# Side-chain swaps in a minibinder against an anti-sigma factor antagonist

A single arginine stands out on the helices of this site, where it borders an uncharged patch rich in leucine. The target was a bacterial anti-sigma factor antagonist, and the binder an 85-residue helical miniprotein. All structures and binding outcomes below came from a prediction model, not from measurement.

Target sequence: MLNGDSIMEEKQINFTEKDINEVTVMCIKDERLDSRISHLYKQEFVKMKDAGIHDVVVDLSDVDFIDSSGLGSLLLGRRLFTADEGDLRIVGAHEKVSKMFEIAKLDRVFEFFDDLDSAVESFNEADV

Starting binder: PSEEEREEEEIEEIAEKLSMAFNFLKHGREDQFLQVLDDLEPSPEMRRRIRRAYFRRLGEANEEMEGLYRELAERVFEELERRRQ

Predicted starting complex, target first:
Amino acid sequence: MLNGDSIMEEKQINFTEKDINEVTVMCIKDERLDSRISHLYKQEFVKMKDAGIHDVVVDLSDVDFIDSSGLGSLLLGRRLFTADEGDLRIVGAHEKVSKMFEIAKLDRVFEFFDDLDSAVESFNEADV
Amino acid sequence: PSEEEREEEEIEEIAEKLSMAFNFLKHGREDQFLQVLDDLEPSPEMRRRIRRAYFRRLGEANEEMEGLYRELAERVFEELERRRQ
């Protein structure tokens, strides 16, 4: 009897996930966020939305390269979360990755932060 | 959401991708421009709706740049048509 437990995963993505003050932080550990794996990250964002997650920080500190497919996956994630009154915010984008956001004119679509604490705090109400 | 609302959201998502392709082309990143276009395989009817939505979005852009944006958008849609077959 072959039920759900025999489902084979075709490709692996490498990320860590943790919750900080009801904000989900996804640290992408893949060095290249490109067409080989972007569809798998889209699936993760859909799973997060289906689980009721809508305040998300994506940490790109370990990402050395992003292409249009990778940018597209982040755009999908942001659209999913903003539909639930949340957002997808970025921390840790290095110069080459930040340049891709700028060229695509996505630097004003996403909110960028220098450090994780600032990004997480941006979802919380008042700082006293 | 209704089927009409779902289709509108799909069209807006594709229009966002086309805006990305436009910006890559504008900045000399033809490799990324072509990669975005390779990702787009809408039906002929959907393609016409996306074209209308994209040109509407472009018409809301800066008036000084409208002529340039229209020329570049025509380049985008010509390449999409060329890739049909």

Initially, the binder's first helix laid Met20, Asn23, Phe24 and His27 against the target, chiefly around Ile103 and Ala104. From the second helix, Gln32 and Gln35 hydrogen-bonded to the target's Asp67, Ser68 and Ser69. Each variant was built on the best design so far and compared with it. Every swap was in the binder.

## 1. Position 13

Swapping glutamate 13 to phenylalanine, in the first helix, was predicted to destabilize the complex. Glu13 had only grazed the target's Leu76 and Arg79. The variant could not be placed reliably, so contacts offered no explanation, and the starting design was retained.

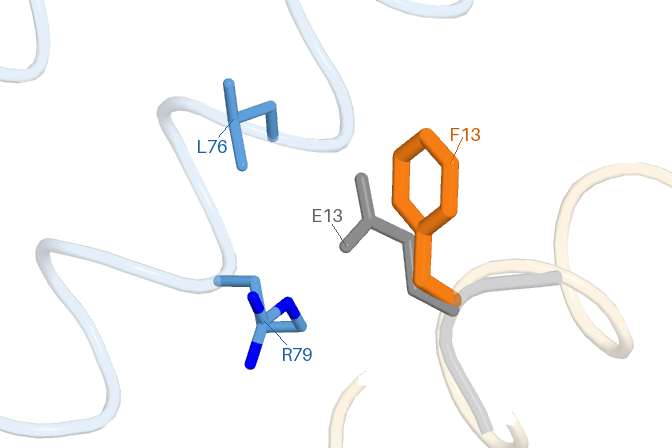
Glutamate 13 to phenylalanine near Leu76 and Arg79, with the old side chain gray, the new one orange and target residues blue. The close-ups each come from a single predicted structure, whose polar contacts are dashed; the text counts only contacts that most of the models share.

## 2. Position 16

Glutamate 16 to methionine, one helical turn along, gave a predicted gain. Glu16 had hardly reached the target's Leu75, whereas methionine packed against both Leu75 and Arg79. A flexible, nonpolar chain probably suited this surface better than a carboxylate. Met16 was carried forward.

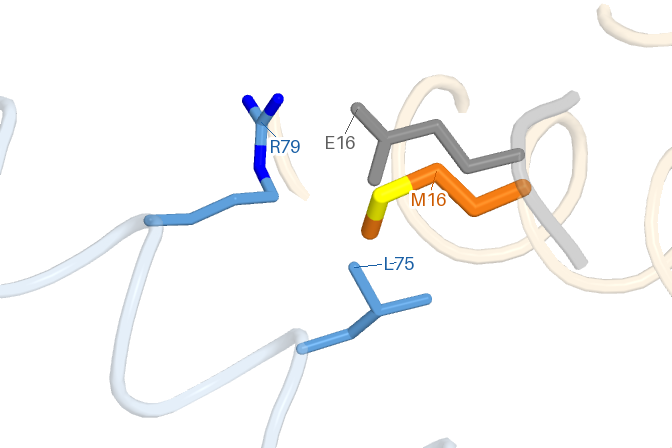
Glutamate 16 to methionine, with the target's Leu75 and Arg79.

## 3. Position 13

With Met16 present, glutamate 13 to phenylalanine was predicted to stabilize the complex. The ring gave up a salt bridge to the target's Lys42 but lay against Leu75, Leu76 and Arg79, while the binder's Glu10 paired with Arg79. Only Met16 distinguished this variant from the first, suggesting that the ring needed its nonpolar neighbor. Phe13 was kept.

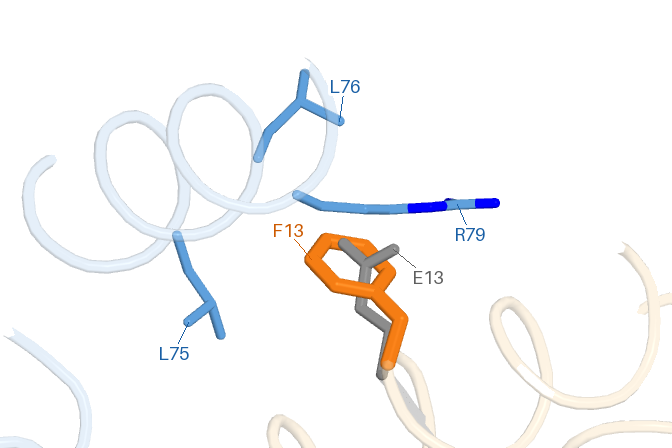
Glutamate 13 to phenylalanine, with the target's Leu75, Leu76 and Arg79.

## 4. Position 17

Lysine 17 to valine, also in the first helix, produced a large predicted loss and was discarded. It removed a positive charge close to the target's Lys42, yet left no dependable binding pose. Valine's short, branched side chain may have suited this helical position poorly.

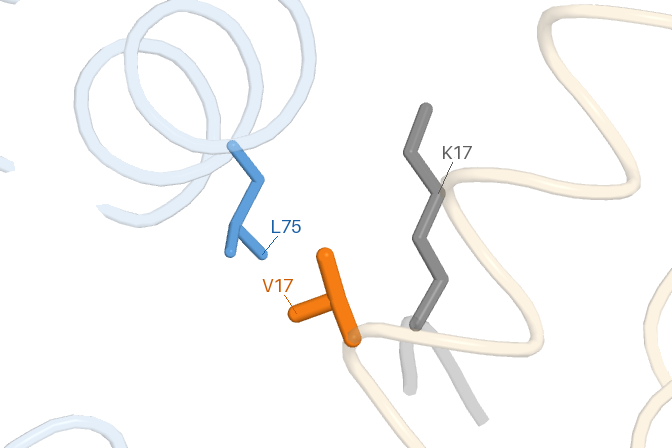
Lysine 17 to valine beside the target's Leu75.

## 5. Position 29

Arginine 29 to aspartate, in the loop after the first helix, left predicted binding essentially unchanged. Arg29 had merely brushed the target's Met100, and aspartate made no lasting contact, so charge apparently mattered little here. Arg29 stayed.

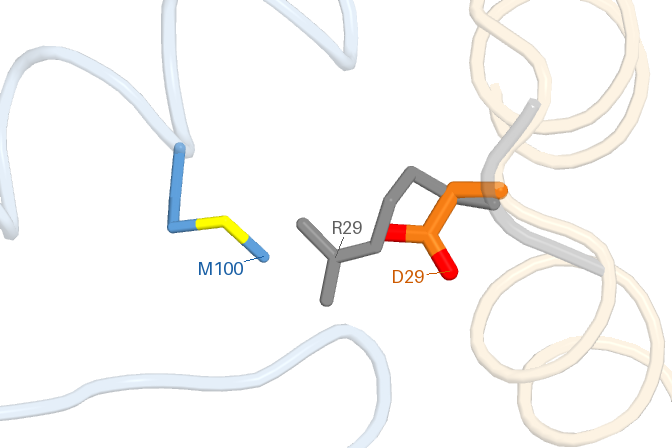
Arginine 29 to aspartate near the target's Met100.

## 6. Position 13

Phenylalanine 13 to asparagine made the binder far less likely to bind, by the model. No credible pose emerged. A small polar amide presumably could not replace the ring's coverage of the target's Leu75, Leu76 and Arg79, and Phe13 remained.

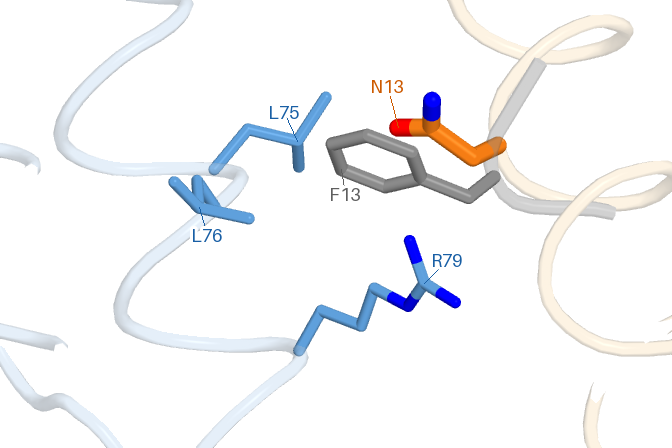
Phenylalanine 13 to asparagine, with the target's Leu75, Leu76 and Arg79.

## 7. Position 32

Glutamine 32 to glutamate, in the second helix, brought a predicted loss and was dropped. The residue still packed on the target's Ser68 and bonded to it through its own backbone, but its other hydrogen bonds to that serine disappeared. Glutamate lacks the amide's hydrogen donor, and its charge may have been unwelcome near the target's Asp67.

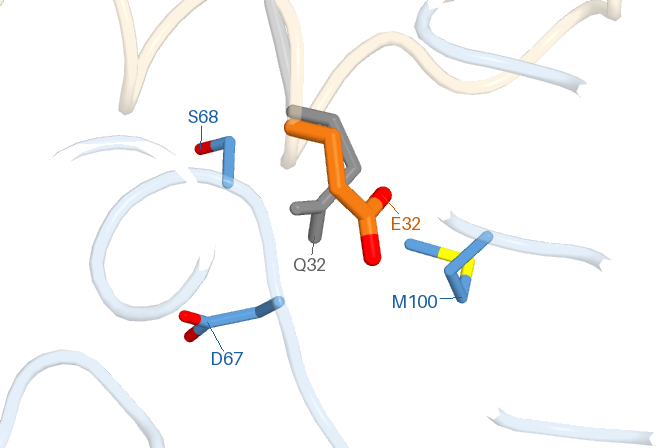
Glutamine 32 to glutamate, with the target's Asp67, Ser68 and Met100.

## 8. Position 24

Phenylalanine 24 to isoleucine was predicted to destabilize the complex severely. From the first helix, the ring had spanned the target's Ser68, Leu71, Met100, Ile103 and Ala104. The variant had no trustworthy pose, suggesting that this hollow needed size and shape as well as hydrophobicity. Phe24 was retained.

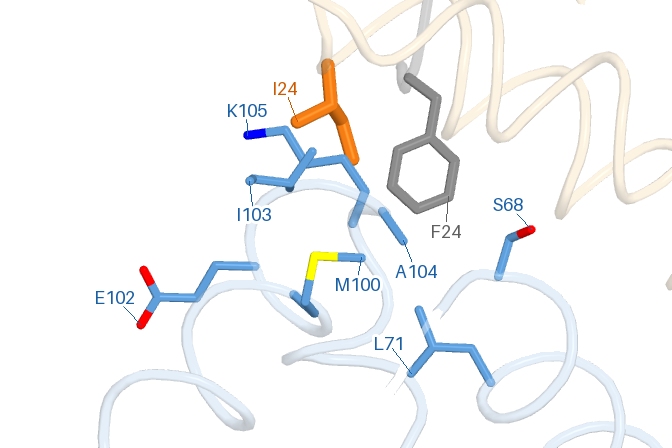
Phenylalanine 24 to isoleucine among target residues including Leu71, Met100, Ile103 and Ala104.

## 9. Position 17

Lysine 17 to glutamate made binding more likely, by the model, and was adopted. Glu17 only skimmed the target's Gly72, but the like-charge pairing with Lys42 was gone, and the binder's Asp39 gained a hydrogen bond to Ser69. Since valine had also removed the charge, relief of repulsion was probably only part of the reason. Glutamate is also polar and more comfortable in a helix.

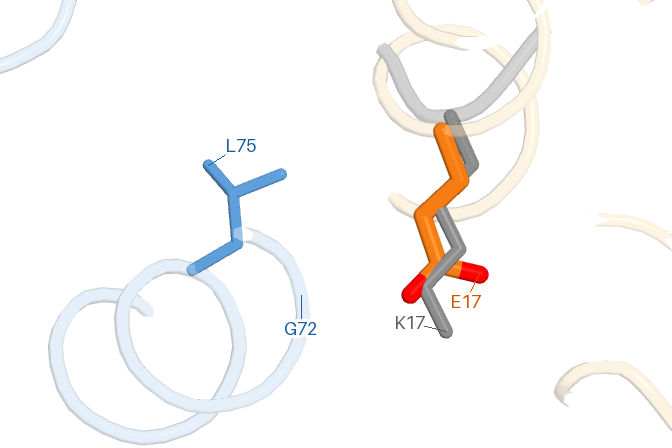
Lysine 17 to glutamate, with the target's Gly72 and Leu75.

## 10. Positions 9, 10, 35 and 36

Together, glutamate 9 to aspartate, glutamate 10 to glutamine, glutamine 35 to glycine and valine 36 to leucine caused a large predicted loss. The variant lacked a reliable pose and was discarded. Glu10 had formed a salt bridge with the target's Arg79, and Gln35 had hydrogen-bonded to Asp67, Ser68 and Ser69, while the other two made marginal contact. No single swap could be blamed.

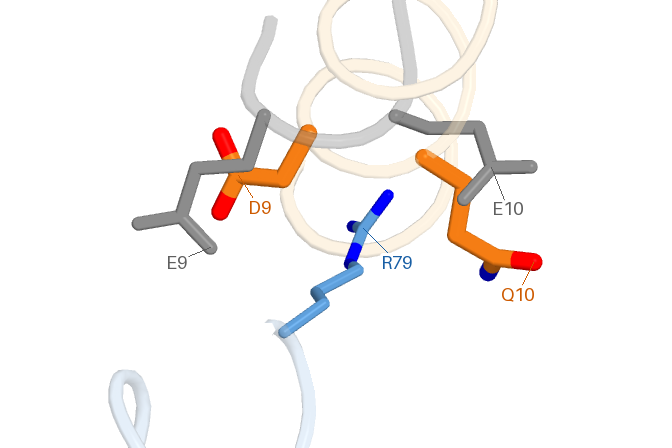
Glutamate 9 to aspartate and glutamate 10 to glutamine near the target's Arg79.

## 11. Positions 6, 13, 23 and 27

Arginine 6 to aspartate, phenylalanine 13 to tyrosine, asparagine 23 to glutamate and histidine 27 to valine were jointly predicted to destabilize the complex greatly. These first-helix swaps altered the ring on the target's leucines, the amide bonded to the Ala104 backbone and the side chain resting on Ile103. Any of these could have contributed to the unresolved pose, and none of the swaps was kept.

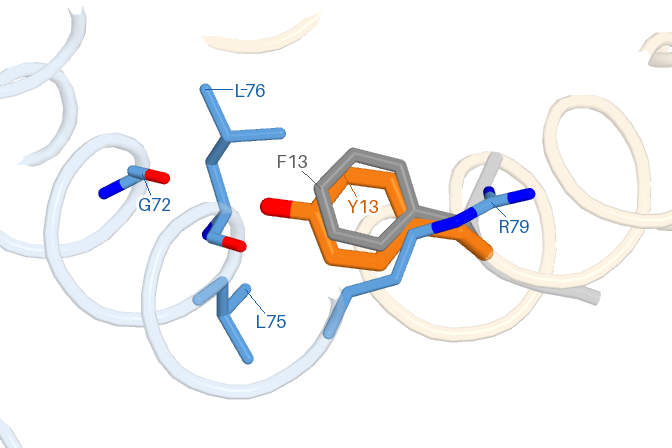
Phenylalanine 13 to tyrosine, with the target's Gly72, Leu75, Leu76 and Arg79.

## 12. Positions 13, 45, 46 and 53

A variant combining phenylalanine 13 to glutamate, glutamate 45 to arginine, methionine 46 to leucine and alanine 53 to histidine was much less likely to bind, by the model. Glu13 abandoned the target's leucines and scarcely touched Arg79, while the other three positions, in the third helix, made no steady contact. Losing the ring was a plausible cause, though it was not isolated. The set was rejected.

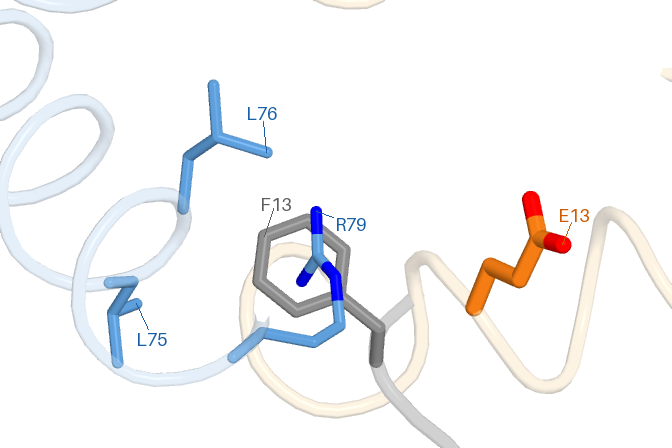
Phenylalanine 13 to glutamate, with the target's Leu75, Leu76 and Arg79.

## 13. Position 56

Arginine 56 to glutamate, in the third helix, gave a large predicted loss and was not kept. Neither residue held a contact with the target. Elsewhere, the binder's Glu10 lost its salt bridge to Arg79 and Met16 regained packing on Leu75, but these shifts did not explain so large an effect.

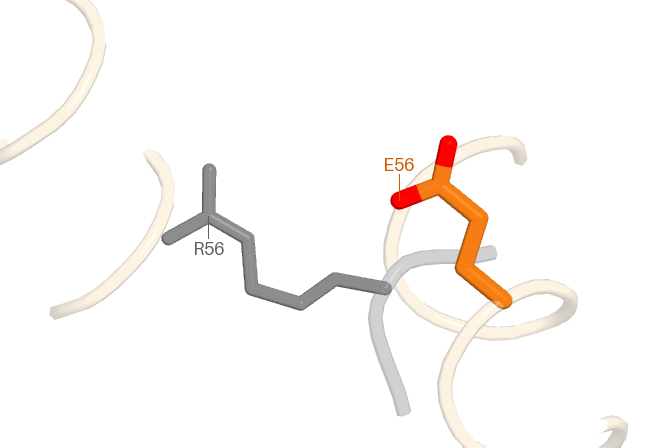
Arginine 56 to glutamate, with no target residue close enough to draw.

## 14. Position 32

Retested with Glu17 present, glutamine 32 to glutamate was predicted to destabilize the complex sharply. This time no convincing pose remained. The result again suggested that a carboxylate fitted poorly beside the target's Asp67 and Ser68, and Gln32 stayed.

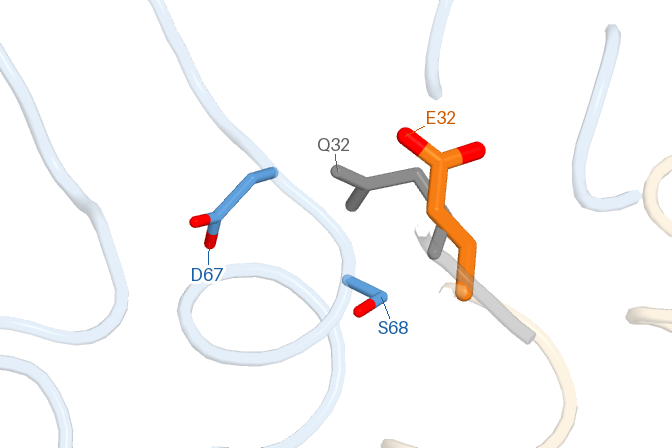
Glutamine 32 to glutamate beside the target's Asp67 and Ser68.

## 15. Positions 6, 46, 49 and 56

Arginine 6 to leucine, methionine 46 to leucine, arginine 49 to glutamate and arginine 56 to glutamate together yielded a predicted gain, and all were carried forward. None of the new residues, in the first and third helices, steadily touched the target. The binder's Met16 regained Leu75 and Glu10 lost Arg79, but both shifts had also accompanied the unfavorable lone swap at position 56. Contacts therefore left the gain unexplained.

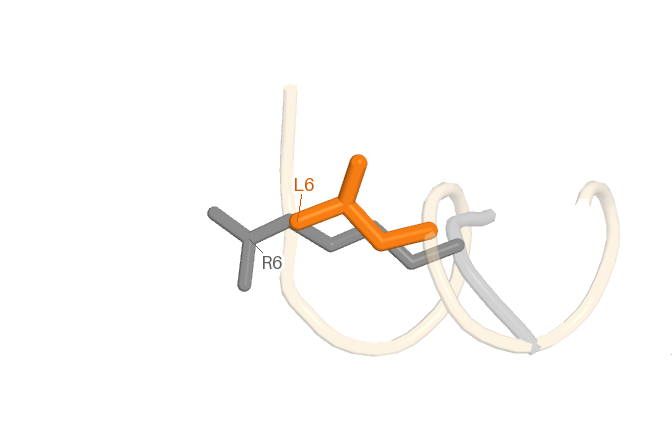
Arginine 6 to leucine, with no target residue close enough to draw.

## 16. Positions 10, 23, 24 and 62

Combining glutamate 10 to serine, asparagine 23 to tyrosine, phenylalanine 24 to serine and asparagine 62 to aspartate led to a large predicted loss. The variant had no well-defined pose and was dropped. Glu10 and Asn62 had been peripheral, but Asn23 had bonded to the target's Ala104 backbone and Phe24 had filled the adjacent hollow. The isoleucine result made the missing ring a suspect, without excluding the other swaps.

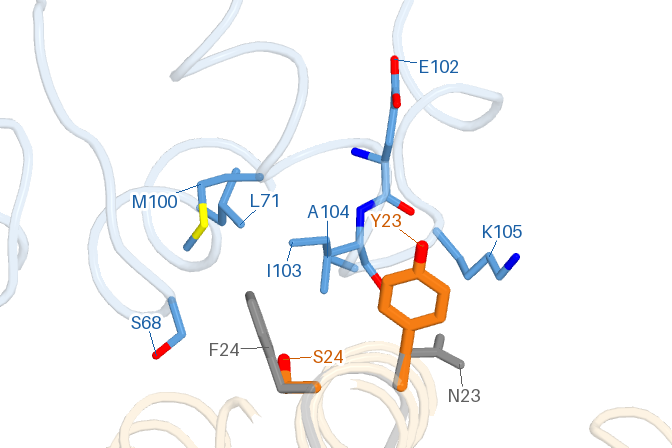
Phenylalanine 24 to serine and asparagine 23 to tyrosine, with target residues including Leu71, Met100, Ile103, Ala104 and Lys105.

## 17. Position 32

Glutamine 32 to tyrosine made no appreciable difference to predicted binding. Tyrosine packed on the target's Asp67, Ser68 and Met100 and, like glutamate, kept only its own backbone's hydrogen bond to Ser68. Broader packing without a negative charge may have offset the lost bonds. Gln32 was retained.

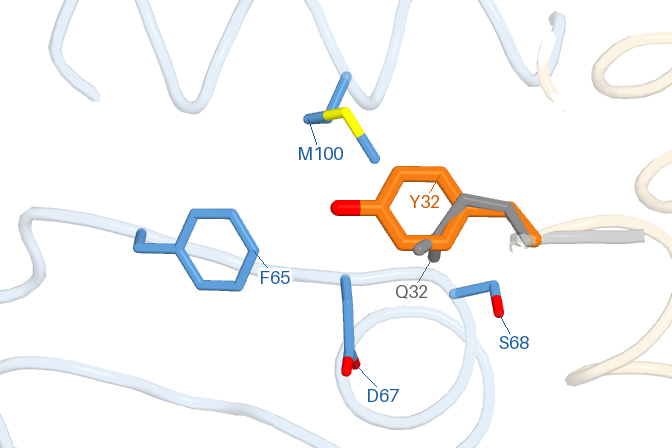
Glutamine 32 to tyrosine, with the target's Phe65, Asp67, Ser68 and Met100.

## What the predictions favored

Variant 15 was the best overall, with a confidently modelled interface and a large predicted gain over the start. It carried Leu6, Phe13, Met16, Glu17, Leu46, Glu49 and Glu56.

Final binder: PSEEELEEEEIEFIAMELSMAFNFLKHGREDQFLQVLDDLEPSPELRREIRRAYFERLGEANEEMEGLYRELAERVFEELERRRQ

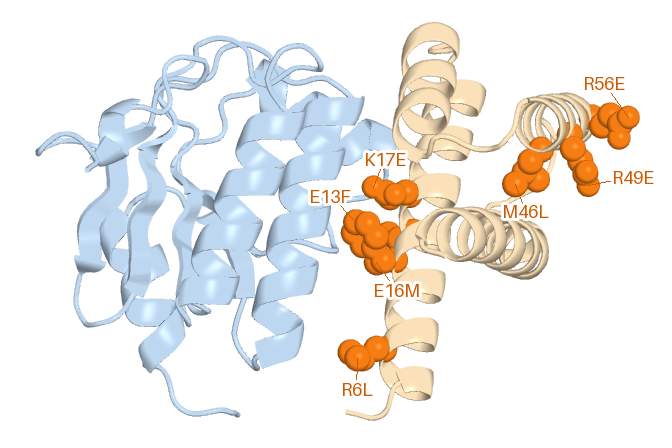
The final complex, with the target pale blue, the binder pale orange and side chains that differ from the start as orange spheres.

The predictions favored two nonpolar anchors on the binder's first helix. Phe13, supported by Met16, covered the target's Leu75, Leu76 and Arg79, while Phe24 filled the hollow lined by Leu71, Met100, Ile103 and Ala104. The binder's Met20, Asn23 and His27 completed that face, although none was tested alone. On the second helix, Gln32, Gln35 and Asp39 supplied hydrogen bonds to the target's Asp67–Ser69 stretch, and tyrosine was tolerated at position 32. Glutamate was preferred at position 17.

The model disfavored smaller polar residues at 13, isoleucine in place of the ring at 24, valine at 17 and a negative charge at 32. Swaps at 13 and 56 fared differently alongside other changes, so each was best judged in its full sequence context.